# Designing a nanobody against UPF0102 protein CVU49_06360

The target is UPF0102 protein CVU49_06360, from Candidatus Cloacimonadota.

Target sequence: MDKPIPNTLFKTGEKIAQAYLASHGYLILSNNFRRRTGEIDIIARTENTLVFVEVKTRSYHSINSALANVGYTKQKKISITAIEYINQFAELGNLQTRFDVIVVFYNSREDNYSVKHFIDAFLPVCDD

Starting nanobody, numbered sequentially: QVQLQESGGGLVQAGGSLRLSCAVSGSNFRWVIMDWYRQAPGKQRELVASLLVIGMTDYADSVKGRFTITRDNAKNTVYLQMNSLKPEDTAVYYCHAIIASREDLGTFNQYWGQGTQVTVSS

The two are predicted to dock like this:
């Protein structure tokens, strides 16, 4: 069977990120949480920490620390939307929070995926 | 080496049911995603149903409420129960798996079955 065309790359990347987190002991609480304030790709929990995850999906080009960067505007939207999530579920109010980035990398040469998990990639944007 | 074997295809009348099976053989059952895709003549392959190892499922809008993906971990097998079949469900159905590498944590390989024909007559 010929290799599939990677036109579903973004959806596959988000599924791989969820599976990666689960295999590392995270409980997946929500995926694609959307509000008028923004959206969060994955919301997960590990022990007493609520983790908000941005998933990036890339084709093979290069691997460097810049892959974890999330622009300020995006960080602010994620931070505000995370508050929306916490307020929706009162039991979460005492958990620590953490904002991670997961990069899912499609390697067209080997027809596989690799994952890099950047824990604590940014702090919540506490503005005015 | 990982191999996927589909079975359960065939000819069925509209409104009928079929259950497809995908048996996974090889050195592991650490699959993280199991999917069913389908490809009708002259059309692109489309995702039909997806099952993550954590139990979450996803379905194409065209099959929601009619198709159900499940698993039997003891048999290392994934099923697609197809109810209320329509002629437009006619396609070759492919099993697809994404499996975590044993040697390189964070690498995920994908595998395809050979396909099984489903034909729904009106």
């Amino acid at each position: 069977m010929d290799k599939p065309i990677p036109n579903t790359l973004f959806k596959t990347g988000e599924k791989i990120a969820q599976a990666y987190l689960a295999s590392h002991g995270y409980l997946i609480l929500s995926n694609n949480f959307r509000r008028r304030t923004g959206e969060i790709d994955i919301i997960a929990r590990t022990e007493n920490t609520l983790v908000f995850v941005e998933v990036k999906t890339r084709s093979y080009h290069s691997i460097n620390s810049a892959l974890a960067n999330v622009g300020y505007t995006k960080q602010k939207k994620i931070s505000i939307t995370a508050i929306e999530y916490i307020n929706q579920f009162a039991e979460l109010g005492n958990l620590q929070t953490r904002f991670d980035v997961i990069v899912v990398f499609y390697n067209s040469r080997e027809d596989n995926y690799s994952v890099k998990h950047f824990i604590d990639a940014f702090l919540p944007v506490c503005d005015d | 080496q990982v191999q996927l074997q589909e079975s359960g295809g065939g000819l069925v009348q509209a409104g009928g049911s079929l259950r497809l099976s995908c048996a996974v053989s090889g050195s592991n059952f650490r699959w993280v995603i199991m999917d069913w895709y389908r490809q009708a003549p002259g059309k692109q392959r489309e995702l039909v149903a997806s099952l993550l190892v954590i139990g979450m499922t996803d379905y194409a809008d065209s099959v929601k409420g009619r198709f159900t993906i499940t698993r039997d971990n003891a048999k290392n097998t994934v099923y697609l129960q197809m109810n209320s079949l329509k002629p437009e469900d006619t396609a070759v159905y492919y099993c697809h798996a994404i499996i975590a590498s044993r040697e390189d944590l964070g690498t995920f390989n994908q595998y395809w079955g050979q396909g099984t024909q489903v034909t729904v007559s009106s």

All complexes here are computer models, and every binding outcome is a prediction drawn from them rather than a measurement.

## 1. S50F

The binder's S50, in CDR2, hydrogen-bonds to target K15. With phenylalanine in its place, predicted affinity decreases sharply, and the mutant cannot be placed reliably on the target. The ring cannot replace the serine's hydrogen bond and probably crowds the lysine. The starting sequence remains the working design.

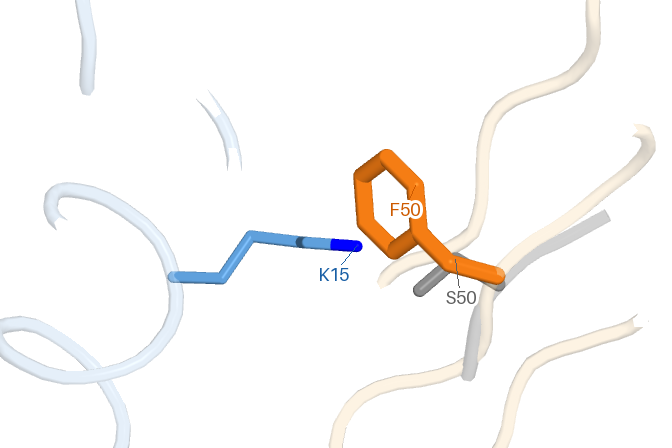
S50F beside target K15, with the old side chain in gray, the new one in orange and the target in blue. Throughout, dashed lines are the polar contacts of just the one model drawn; the text goes by what most predictions agree on, which may be fewer bonds.

## 2. I98V

In CDR3, I98 rests against target I16. Shortening it to valine is expected to hurt, so isoleucine stays. Valine still reaches I16, but with one less carbon it probably fills this hydrophobic contact less completely.

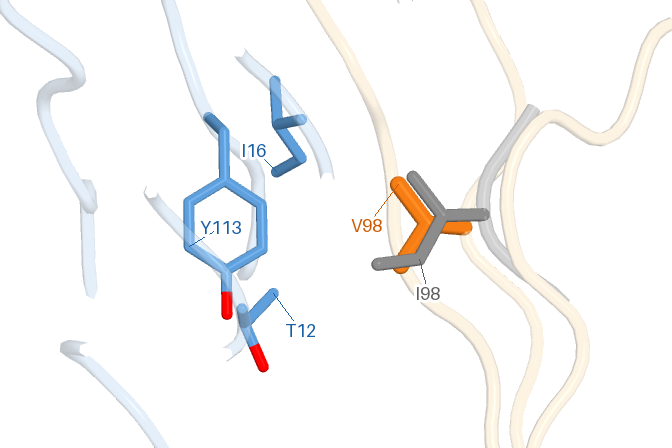
I98V with target T12, I16 and Y113.

## 3. I33T

I33, in CDR1, lies against both K15 and I16 of the target. The threonine mutant has lower predicted affinity and is set aside. T33 keeps the contact with K15 but loses I16, again suggesting that this target isoleucine needs sizeable nonpolar partners.

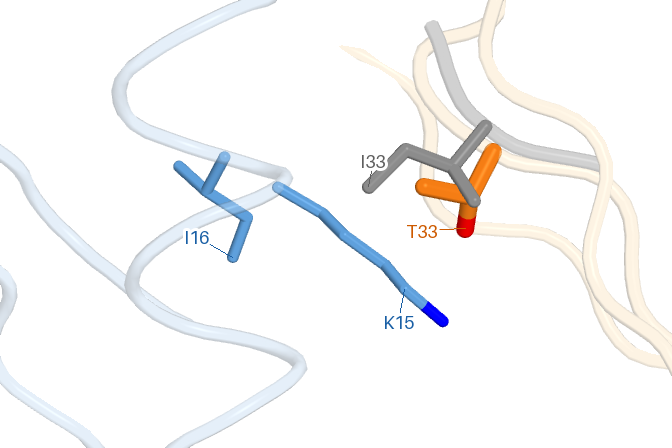
I33T with target K15 and I16.

## 4. G106D

G106, in CDR3, makes a backbone-to-backbone hydrogen bond with target V115. Substituting aspartate leaves predicted affinity about the same. The bond survives, which is reasonable for an interaction that uses no side-chain atoms, and the carboxylate finds no steady partner. The working design keeps glycine.

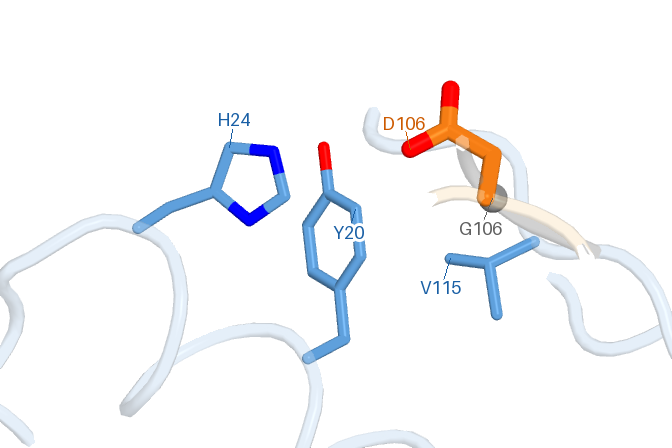
G106D with target Y20, H24 and V115.

## 5. I33K + D35N + S50A

These binder positions all meet target K15: I33 lies against it and target I16, D35 in CDR1 grazes it, and S50 hydrogen-bonds to it. The mutant is expected to be a much weaker binder and is dropped.

No dependable bound arrangement emerges. Together the substitutions put a positive charge near the lysine, remove a negative one and delete a hydrogen-bonding hydroxyl. Each is a plausible cost, but their shares cannot be separated.

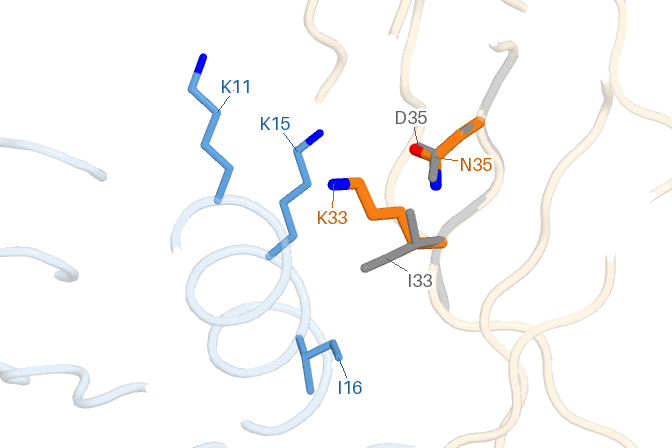
I33K + D35N laid onto the working design's pose, with target K11, K15 and I16.

## 6. M56R

M56, in CDR2, sits against target N31. When it becomes arginine, predicted affinity increases. R56 preserves the N31 contact and adds a hydrogen bond to target Q18. Its long stem likely does the packing that methionine did, while its guanidinium tip suits the amides on this polar patch. M56R enters the working design.

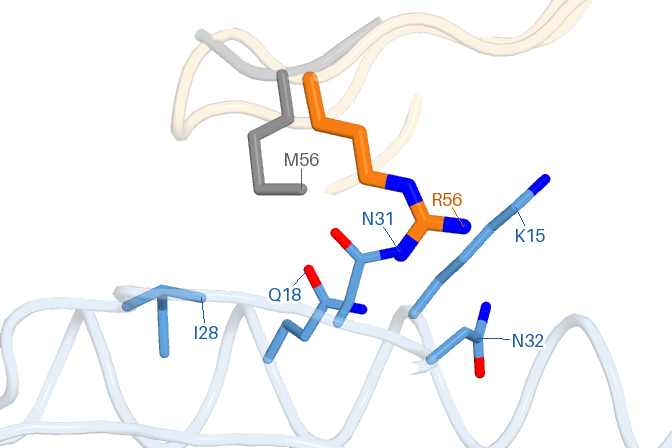
M56R with target K15, Q18, I28, N31 and N32.

## 7. D35E + T107L + F108Y

The binder's D35 only brushes target K15. In CDR3, T107 lightly touches target N112, Y113 and S114, while F108 presses against target I16, Y20 and V115 and shares a backbone hydrogen bond with Y113. Changing them to glutamate, leucine and tyrosine is expected to help, and all three substitutions carry forward.

E35 forms a salt bridge with K15, plausibly because the extra methylene brings its charge within reach. L107 settles against N112. Y108 retains I16, V115 and the backbone bond, though it no longer packs against Y20. The salt bridge is an attractive explanation, but the gain belongs to the combination.

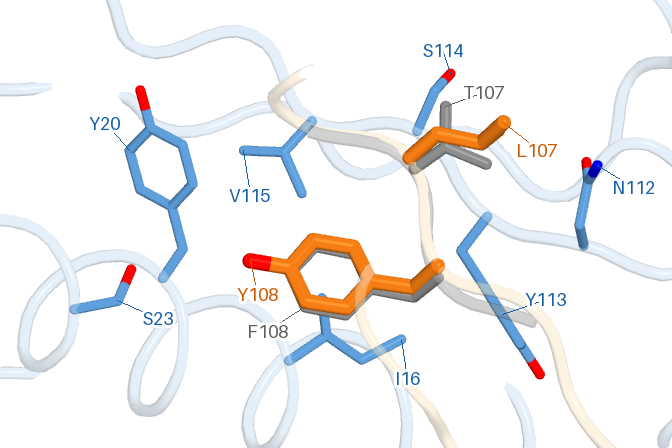
T107L + F108Y with target residues including I16, Y20, N112, Y113 and V115.

## 8. L52I

In the working design, L52 of CDR2 contacts target K15 and Q18. Its isomer isoleucine gives essentially unchanged predicted affinity. I52 holds on to K15 and gives up Q18, which suggests that touching Q18 from this position matters little. Leucine is retained.

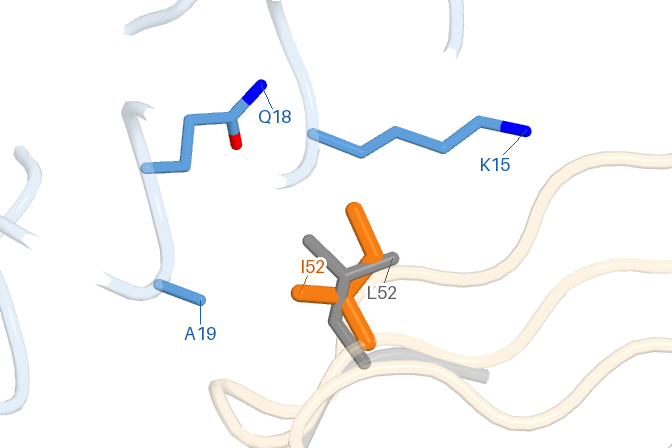
L52I with target K15, Q18 and A19.

## 9. S50N + Y108V + Q110K

The binder's S50 hydrogen-bonds to target K15, and Y108 covers target I16 and V115 while pairing with the backbone of Y113. Q110, in CDR3, both touches and hydrogen-bonds to target D111. Predicted affinity is far lower for this mutant, and it is discarded.

N50 hardly reaches K15. V108 keeps I16 and the backbone bond but loses V115. K110 makes a salt bridge with D111 and leans on Y113. The whole binder also shifts: its V32 leaves target A19, its I33 leaves I16, and its R56 loses the hydrogen bond to Q18. The new salt bridge apparently cannot offset such widespread disruption.

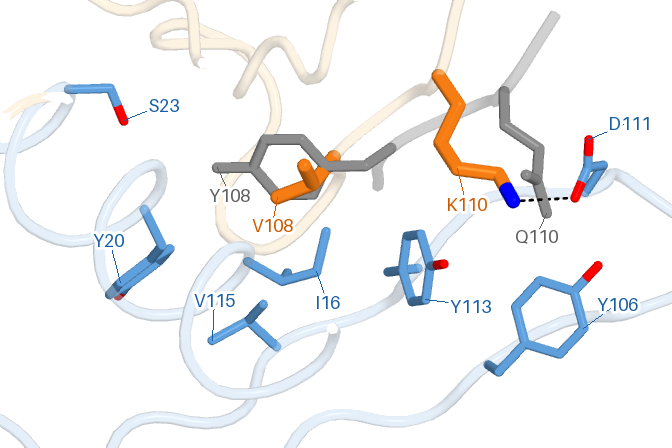
Y108V + Q110K with target residues including I16, D111, Y113 and V115.

## 10. S50N + L105T + Y108N

Here asparagine replaces both S50, the partner of target K15, and Y108, the partner of target I16, Y113 and V115. Threonine replaces L105, a CDR3 residue with no consistent target contact. Predicted affinity decreases greatly, and the working design stands.

The modeled placement is too uncertain for contacts to be read. Disturbing the lysine site while removing an aromatic ring is a likely cause, though no substitution is isolated.

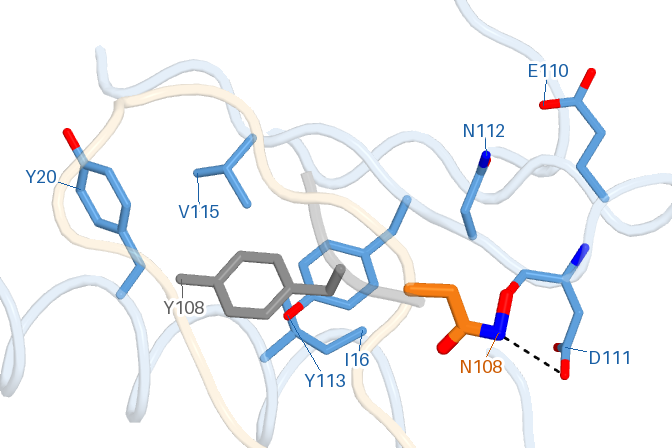
Y108N with target residues including I16, Y20, Y113 and V115.

## 11. Y108D

This mutant changes only Y108, exchanging the ring that lies on target I16 and V115 for aspartate. The substitution is expected to hurt badly and is not kept. No trustworthy pose is found. A short, charged side chain probably leaves these hydrophobic residues uncovered and is costly to bury beside them.

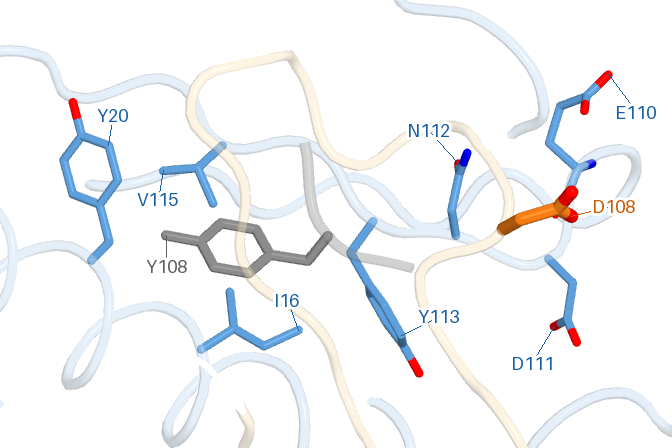
Y108D laid onto the working design's pose, with target residues including I16, Y20, Y113 and V115.

## 12. L52F

L52, which sits against target K15 and Q18, becomes phenylalanine. The result is expected to be a far weaker binder, so leucine stays. F52 touches K15 but not Q18. Elsewhere the binder's Y108 picks up target Y20, while its I33 loses target I16. Since isoleucine is tolerated here, the ring's bulk or shape is the likely problem, unsettling the packing beyond its own site.

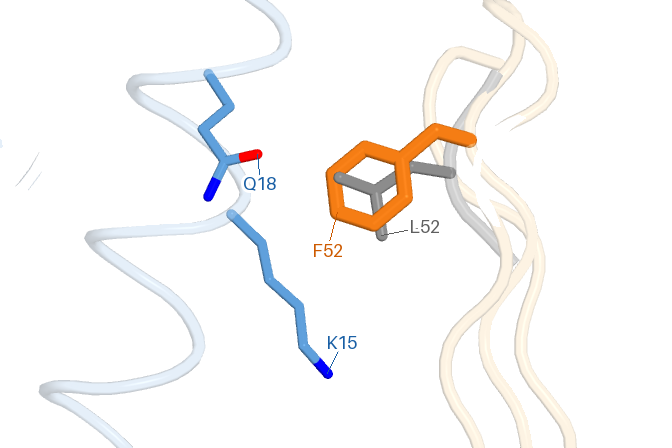
L52F with target K15 and Q18.

## 13. Y108S

Serine now replaces Y108, which packs against target I16 and V115 and bonds to the backbone of target Y113. Predicted affinity is much lower, and tyrosine remains.

S108 keeps the backbone bond but loses the packing. The binder's L107 also leaves target N112, while its L105 comes to rest on target H24. Because neutral serine and charged aspartate both fare poorly, the missing ring looks like the common cause.

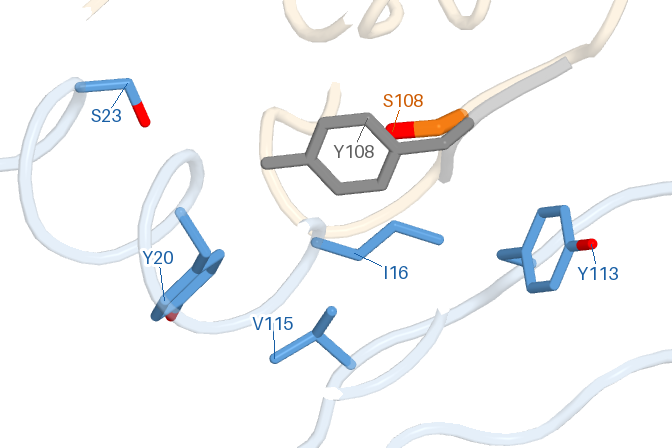
Y108S with target I16, Y20, S23, Y113 and V115.

## 14. S50N

Asparagine alone replaces S50, the hydrogen-bond partner of target K15. Predicted affinity decreases, so serine is kept. N50 lies against the lysine without hydrogen-bonding to it. Taken with S50F, this suggests that the site needs a small side chain with a precisely placed acceptor, and that polarity alone is insufficient.

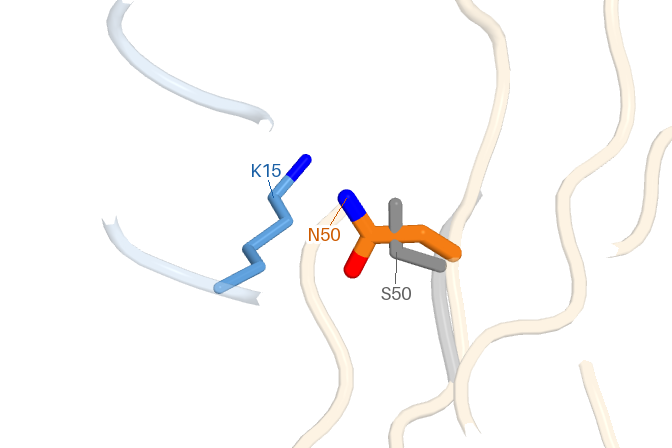
S50N with target K15.

## 15. L105G

The binder's L105 has no regular partner on the target. Removing its side chain is expected to make little difference. G105 merely skims target Y20 and H24, consistent with leucine contributing little here. The working design is unchanged.

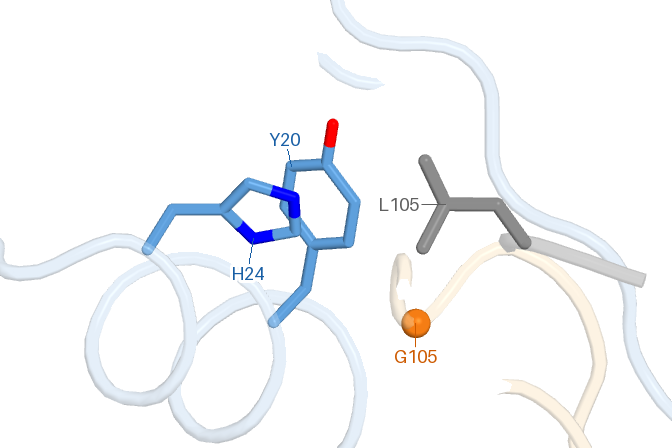
L105G with target Y20 and H24, the earlier binder laid onto the mutant's pose.

## 16. L105D

The same unengaged L105 becomes aspartate. Predicted affinity is higher, and L105D joins the working design. D105 forms a hydrogen bond with target H24, whose imidazole can donate to a carboxylate. Since glycine makes little difference, the gain probably comes from this new interaction rather than from removing leucine.

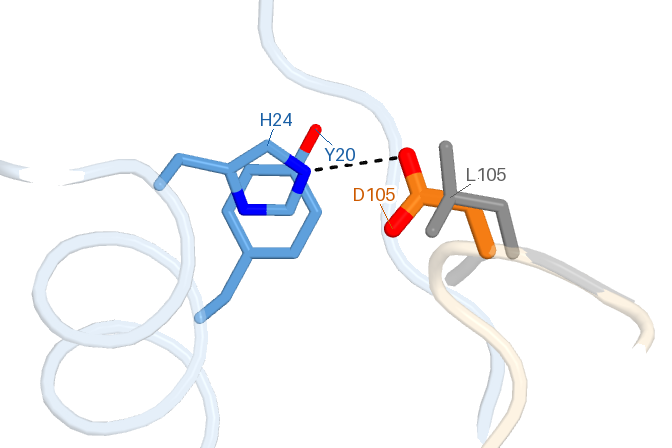
L105D with target Y20 and H24.

## 17. G106D

G106, backbone-bonded to target V115, again becomes aspartate, now next to the binder's D105. This time the substitution is expected to hurt, and glycine stays.

The backbone bond persists, so the contacts do not explain the loss. Adjacent carboxylates may repel each other or strain the loop, although the working design has also changed elsewhere since mutant 4. A substitution that is neutral in one background can be costly in another.

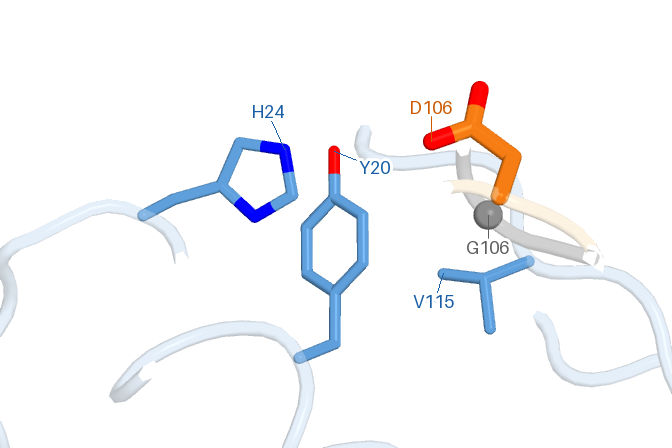
G106D with target Y20, H24 and V115.

## 18. L52I + G55T + D58E

All three positions lie in CDR2. L52 now packs against target K15, G55 has no lasting target contact, and D58 just grazes K15. The mutant is expected to be a weaker binder and is not adopted.

I52 still meets K15, T55 finds no partner, and E58 only brushes target K15 and N31, so the contacts offer no clear cause. The earlier neutrality of L52I casts suspicion on the other substitutions, perhaps through lost glycine flexibility, but that comparison comes from a different background.

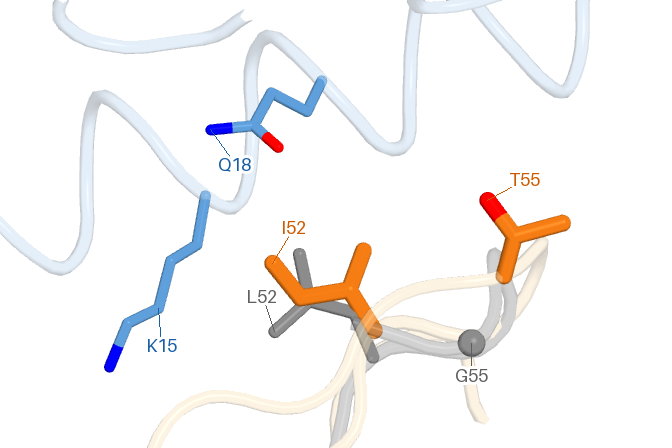
L52I + G55T with target K15 and Q18.

## The best design

The best design overall carries D35E + M56R + L105D + T107L + F108Y. Its predicted affinity is far higher than that of the starting nanobody, and its interface is modeled with confidence.

Final sequence: QVQLQESGGGLVQAGGSLRLSCAVSGSNFRWVIMEWYRQAPGKQRELVASLLVIGRTDYADSVKGRFTITRDNAKNTVYLQMNSLKPEDTAVYYCHAIIASREDDGLYNQYWGQGTQVTVSS

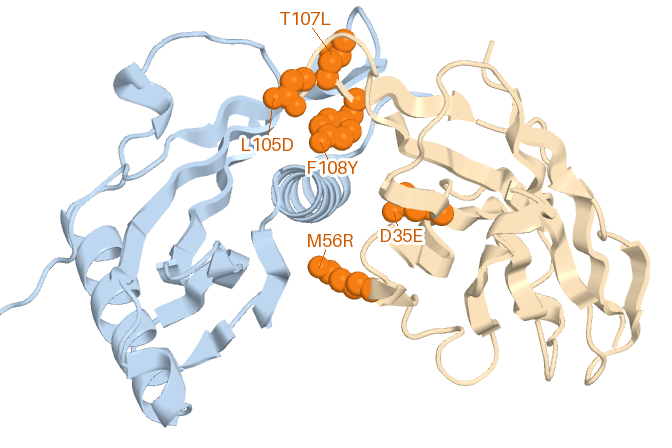
The whole final complex, with the target in pale blue, the binder in pale orange and the side chains that differ from the start as orange spheres.

## What this target wants from a binder

The predictions favor a close fit around target K15. The binder supplies a small hydroxyl at 50, an aliphatic leucine or isoleucine at 52, and a glutamate at 35 long enough for a salt bridge, although that glutamate is tested only in combination. Next door, target I16 favors substantial hydrophobic partners: isoleucines at binder positions 33 and 98, and an aromatic ring at 108 that also covers target V115.

CDR3 lies along a target strand, with the backbones of binder G106 and Y108 bonded to target V115 and Y113. The binder's N109 and Q110 add hydrogen bonds to target N112 and D111. Elsewhere, predicted gains come from side chains that reach a polar partner: arginine at 56 for target Q18, and aspartate at 105 for target H24.

In the binder, the predictions argue against phenylalanine at 50 or 52, asparagine at 50, smaller side chains at 33 or 98, small polar or acidic residues at 108, and an aspartate at 106 once D105 is present.